# Side-chain replacements in a minibinder for an HTH arsR-type domain-containing protein

The target is an HTH arsR-type domain-containing protein.

Target sequence: MNDTFKALSDPTRRKILDLLKDEDLTAGEIHQHFDMSKPSISQHLKILKGAGLVHDIKKGQYVYYSLNTTVLQELVSWVYDITGSEKKD

Starting binder: MRKFSDLSRKELVELLQELFDFFEKFAKKIEAGGGEDEDEEYYEIFRSLLKKMRKLIEEILES

All structures and binding outcomes described here come from computation, not experiment.

## F4W/S5L/L50Q/I57W

Binder F4 rests on target V76, S77 and Y80, S5 grazes Q73, L50 meets T83, and I57 lies against V76, V79 and Y80. The variant is predicted to be strongly deleterious, with no reliable binding geometry. Two tryptophans may crowd the surface around target V76 and Y80.

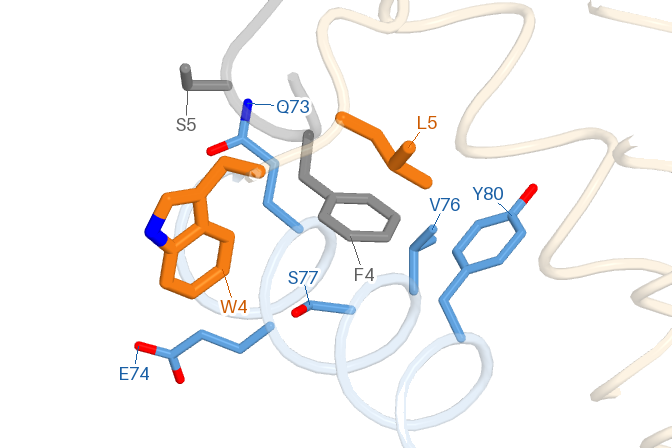
F4W/S5L near target Q73, V76 and Y80, with old side chains gray, new ones orange and target residues blue. Dashes in these pictures mark polar contacts in a single prediction; the text goes by what most predictions agree on, which may be fewer bonds.

## F20A/E24Q/R54L/I57W

Binder F20 contacts target F5, L8, S9 and R14, and E24 forms a salt bridge with R14. On the binder's second helix, R54 hydrogen-bonds to target Y80 and T83, and I57 adjoins Y80. The calculation strongly disfavors this variant and cannot place it confidently. Losing an aromatic ring, a charge pair and hydrogen bonds together could explain this.

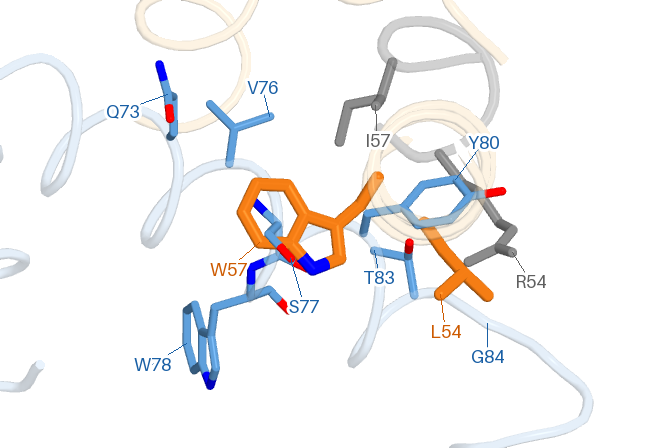
I57W/R54L overlaid on the earlier pose, near target V76, Y80 and T83.

## F4I/K10R/L16T/F23I

Binder F4 sits on target V76, S77 and Y80, K10 on K21, L16 on L72, L75 and V76, and F23 on F5. The replacements are predicted to be beneficial, and all carry forward.

Binder I4 adds target Q73 to its contacts, and R10 gains a salt bridge to D22, despite the like-charged K21 nearby. Binder I23 retains target F5, while T16 only brushes L8, L72 and L75. The added contacts may outweigh the looser packing, although no replacement is tested alone.

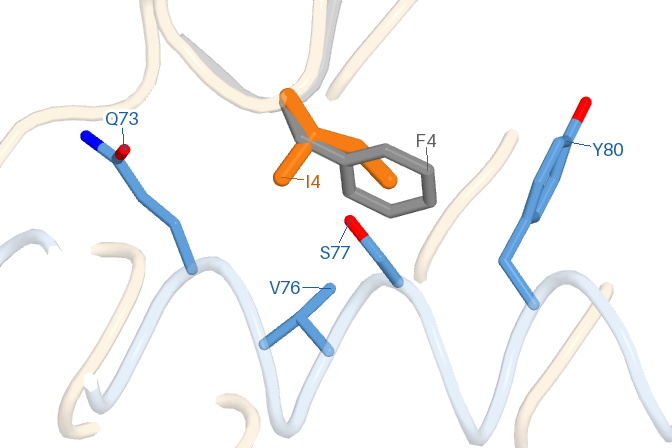
F4I beside target Q73, V76, S77 and Y80.

## I4V/R9K/E24S/L61R

Binder I4 covers target V76 and Y80, R9 pairs with D24, and E24 pairs with R14; L61 has no steady partner. Against the best design so far, the variant is predicted to bind much worse and lacks a dependable pose. Valine offers less nonpolar surface and serine cannot form a salt bridge, so either might contribute.

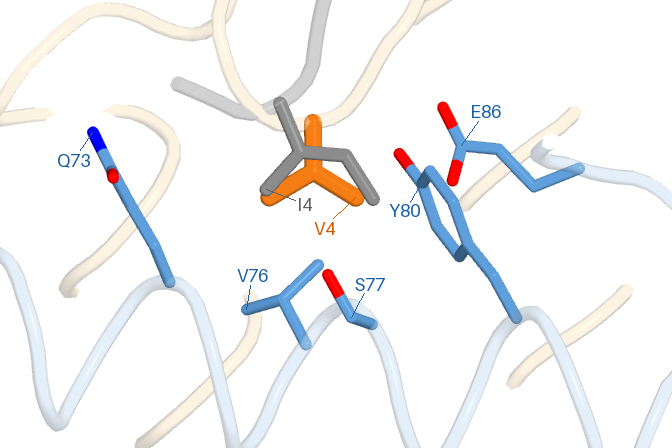
I4V near target Q73, V76 and Y80.

## M1S/I4Y/L7H/F20L

Binder M1 grazes target Y80, I4 lies on V76 and Y80, L7 makes no lasting contact, and F20 spans F5, L8, S9 and R14. This combination is predicted to be highly damaging, leaving the binder's placement uncertain. Leucine may fill the phenylalanine's site poorly.

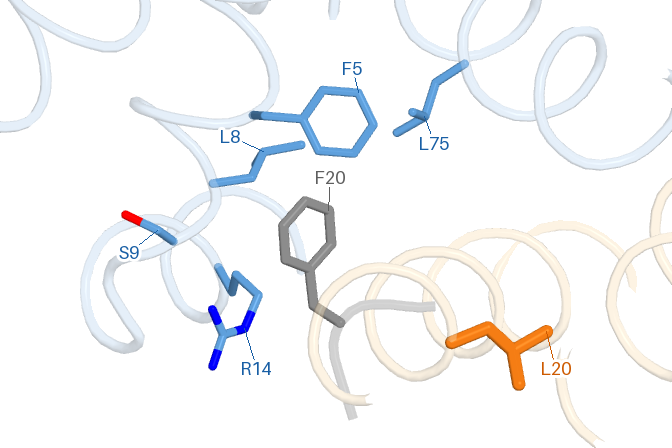
F20L overlaid on the earlier pose, near target F5, L8 and R14.

## I4V/S5D/L12M/L61A

Binder I4 and S5 lie by target Q73, L12 nestles against T69, L72 and Q73, and L61 has no stable contact. The replacements are predicted to destabilize the complex severely, and no trustworthy pose emerges. The recurrence of I4V casts suspicion on it without isolating it.

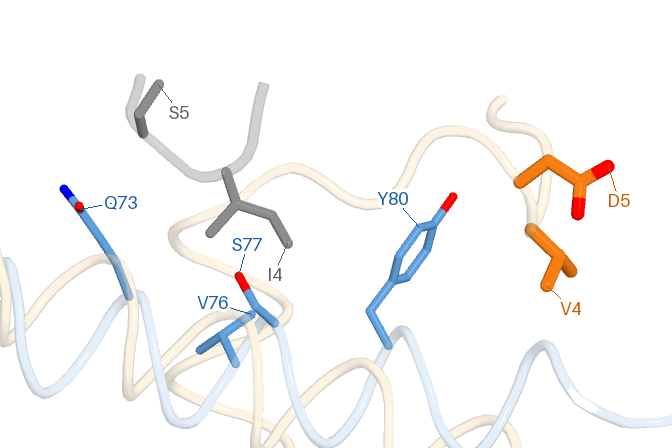
I4V/S5D overlaid on the earlier pose, near target Q73, V76 and Y80.

## S5T/Q17R/F20Y/R54N

Binder S5 skims target Q73, Q17 hydrogen-bonds to the R14 backbone, F20 also contacts R14, and R54 bonds to Y80 and T83. The variant is heavily disfavored by the calculation, with no convincing docking arrangement. An arginine at binder position 17 may repel target R14, and asparagine probably lacks the reach of binder R54.

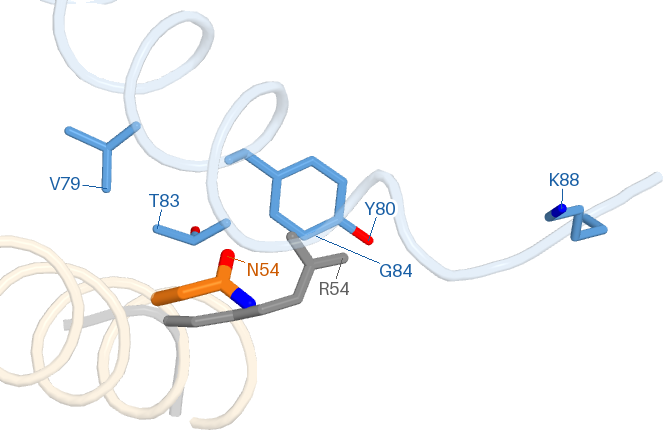
R54N near target Y80, T83 and G84.

## V13T/L19E/E24D/L50Q

Binder V13 touches target L17 and K21, L19 meets L75 and V79, E24 pairs with R14, and L50 brushes T83. Predicted binding is much worse, and the pose is unresolved. Three nonpolar side chains become polar, and burying glutamate against target L75 and V79 would probably be especially costly.

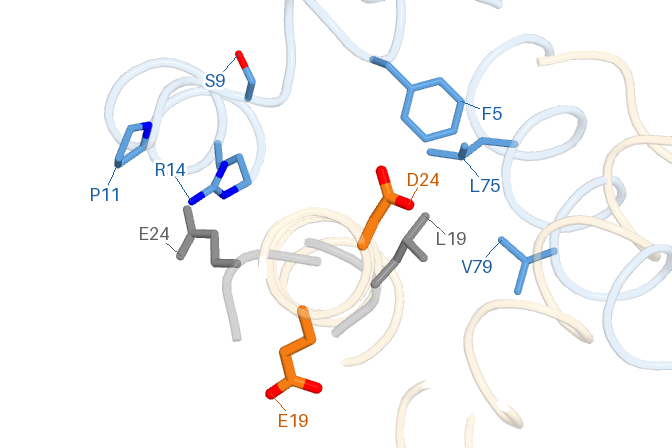
L19E/E24D overlaid on the earlier pose, near target R14, L75 and V79.

## R9Y/L15F/F20L/R47P

Binder R9 pairs with target D24, L15 rests on V76, and F20 lies against F5 and L8; R47 has no regular partner. The set is predicted to be severely deleterious and yields no credible pose. Besides the loss of the F20 ring, proline may disrupt the binder's second helix.

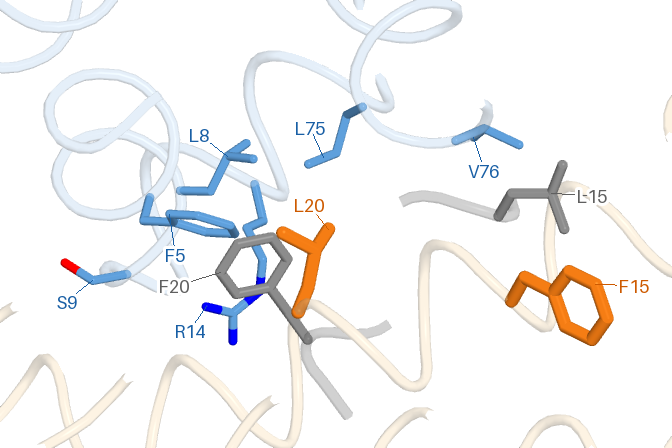
F20L/L15F near target F5, L8, L75 and V76.

## L7F/A27K/D39P/L50M

Binder L50 lightly touches target T83, while L7, A27 and D39 make no persistent target contact. This variant is predicted to be advantageous and becomes the best design so far.

Binder M50 reaches both target I82 and T83, F7 grazes V76, and the unchanged T16 settles against L8. Binder K27 and P39 stay off the interface. Methionine's long, flexible side chain plausibly extends the nonpolar contact, though its contribution is not isolated.

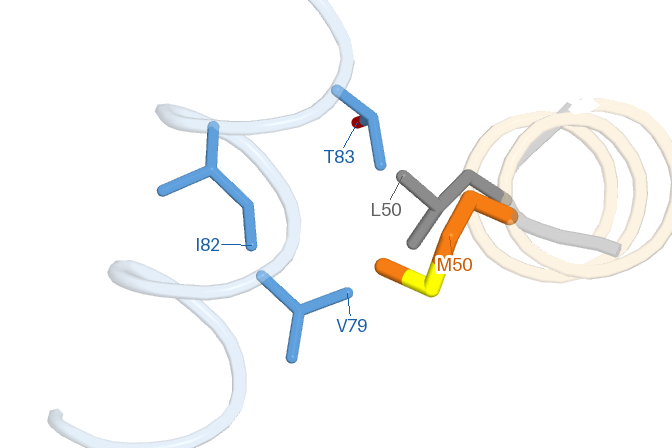
L50M beside target V79, I82 and T83.

## F7Y/L15Y/R54D/I57D

Binder F7, L15 and I57 all touch target V76, F7 only lightly, and R54 bonds to Y80 and T83. The calculation strongly disfavors these replacements and finds no reliable pose. Short, charged aspartates seem ill suited to the largely nonpolar surface around target V79 and Y80.

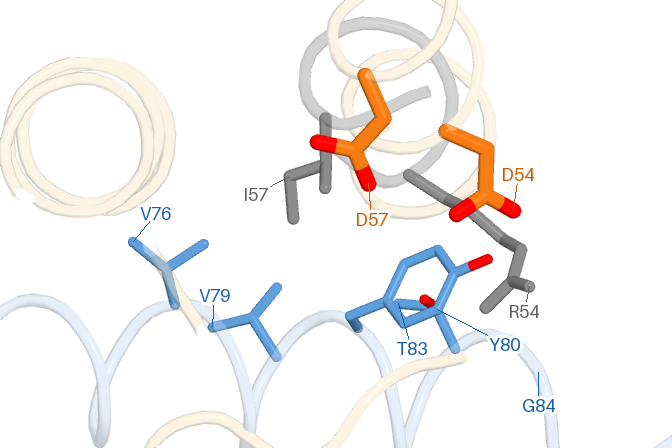
R54D/I57D overlaid on the earlier pose, near target V79, Y80 and T83.

## R9K/E58D

Binder R9 lies along target K21, L67 and T69 and pairs with D24, while E58 skims Y80. The variant is predicted to be neutral and is not carried forward.

Binder K9 keeps the packing but loses the salt bridge, and D58 gains a hydrogen bond to target Y80. These changes may cancel, or both may matter little.

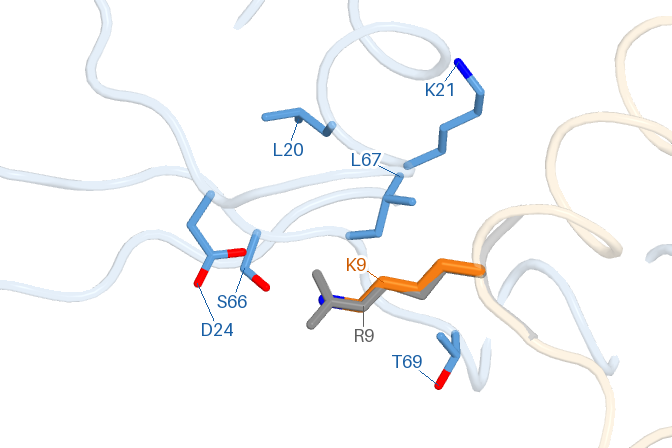
R9K near target K21, D24, L67 and T69.

## L12F/L19E

Binder L12 fits against target T69, L72, Q73 and V76, and L19 against L75 and V79. The pair is predicted to destabilize the complex greatly, leaving no confident placement. Glutamate again faces nonpolar partners, and phenylalanine may be too bulky at binder position 12.

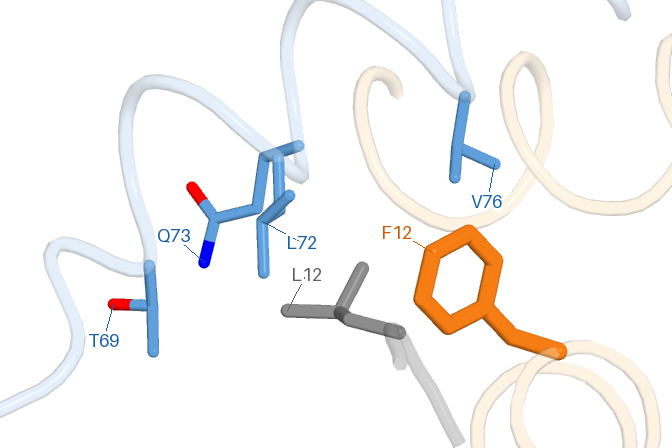
L12F overlaid on the earlier pose, near target T69, L72, Q73 and V76.

## F7Y/Q17Y

Binder F7 grazes target V76, and Q17 hydrogen-bonds to the R14 backbone. The variant is predicted to bind far worse, with an uncertain pose. Tyrosine probably cannot reproduce the glutamine's bond, although the hydroxyl added at binder position 7 could also matter.

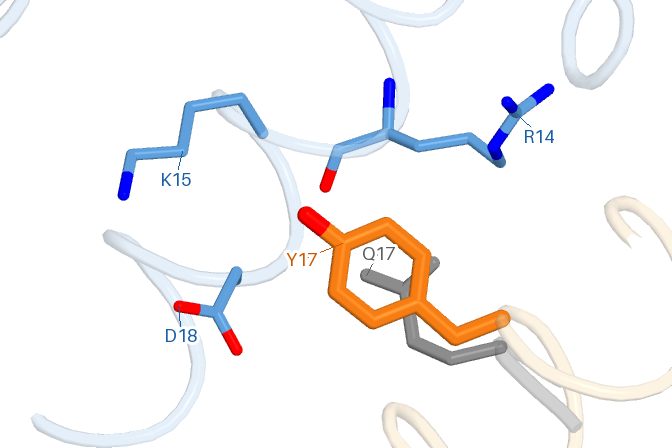
Q17Y near target R14, K15 and D18.

## F7W/L12M/R47F/L61V

Binder F7 and L12 touch target V76, L61 now meets Y80, and R47 has no steady partner. These replacements are predicted to be very damaging, and no dependable pose results. The contacts single out no cause, though L12M has now appeared in two disfavored variants.

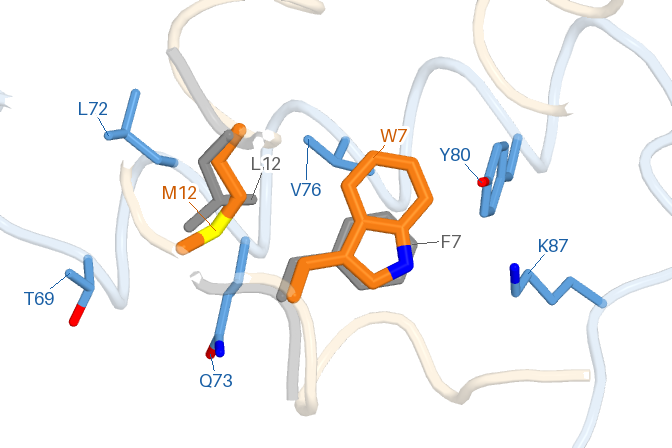
L12M/F7W near target L72, Q73, V76 and Y80.

## F7L/L15E

Binder L15 rests on target V76, which F7 only brushes. The calculation sharply disfavors the pair and cannot settle on a pose. Earlier designs accommodate leucine at binder position 7, so the charge placed against target V76 is the likelier cause.

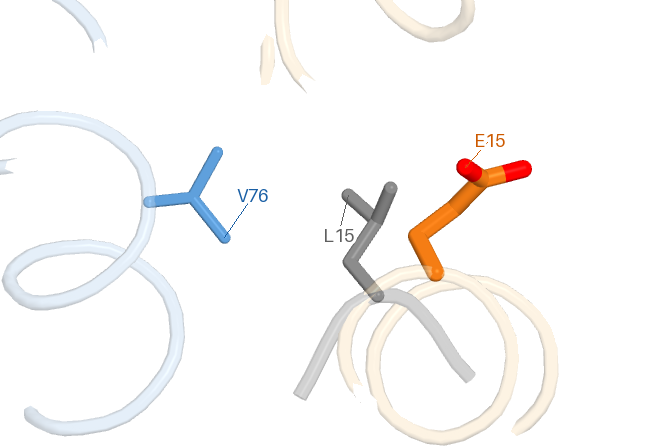
L15E beside target V76.

## R9A/L61M

Binder R9 contacts target K21, L67 and T69 and pairs with D24, while L61 touches Y80. The variant is predicted to stabilize the complex, and both replacements are kept.

Binder A9 retains only target K21, and M61 stays on Y80. The salt bridge to target D24 thus appears dispensable, consistent with the neutral variant containing R9K. The contacts do not explain the gain.

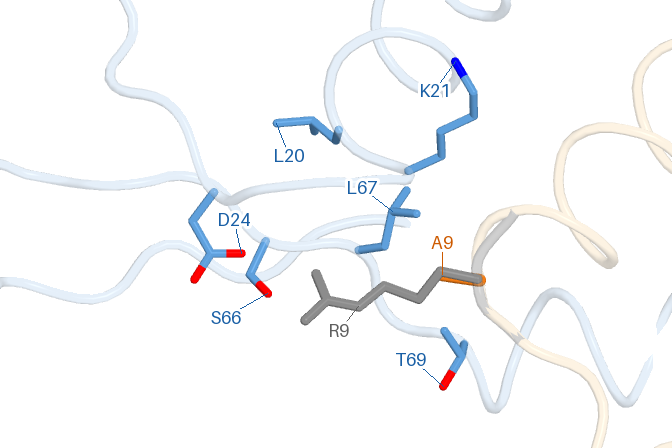
R9A near target K21, D24, L67 and T69.

## What the predictions favor for this target

The best design overall carries F4I/L7F/R9A/K10R/L16T/F23I/A27K/D39P/L50M/L61M and is predicted to bind far better than the starting binder, with a confidently modelled interface.

Final binder: MRKISDFSARELVELTQELFDFIEKFKKKIEAGGGEDEPEEYYEIFRSLMKKMRKLIEEIMES

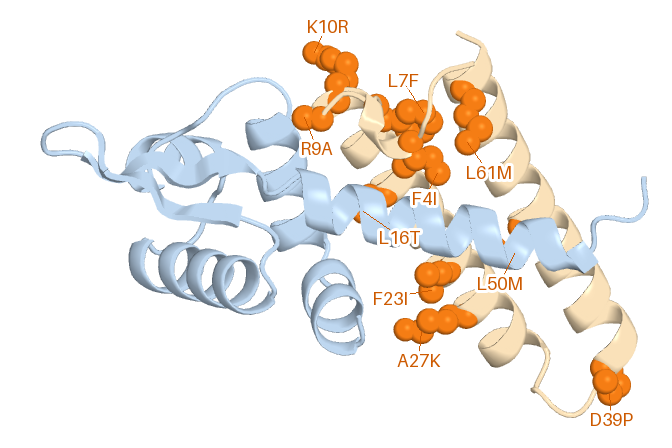
The final complex, with the target pale blue, the binder pale orange and side chains that differ from the start as orange spheres.

Because replacements always come in groups, preferences at single positions remain inferences. The predictions chiefly favor nonpolar coverage of the target helix running from T69 to T83. Binder I4, L12, L15, L19 and I57 supply medium-sized aliphatic side chains around target L72, L75, V76, V79 and Y80. At the margins, binder M50 reaches target I82 and T83, and M61 meets Y80. Binder F20 adds an aromatic ring against target F5, L8, S9 and R14, and every variant replacing it is disfavored.

The favored polar contacts use long side chains: binder Q17 bonds to the target R14 backbone, R54 bonds to Y80 and T83, and R10 pairs with D22. Binder position 9 can be as small as alanine, and position 16 accepts threonine.

The calculations argue against acidic side chains at binder positions 15, 19 and 57, larger aromatics at 4, 12 and 57, and the loss of Q17, F20 or R54.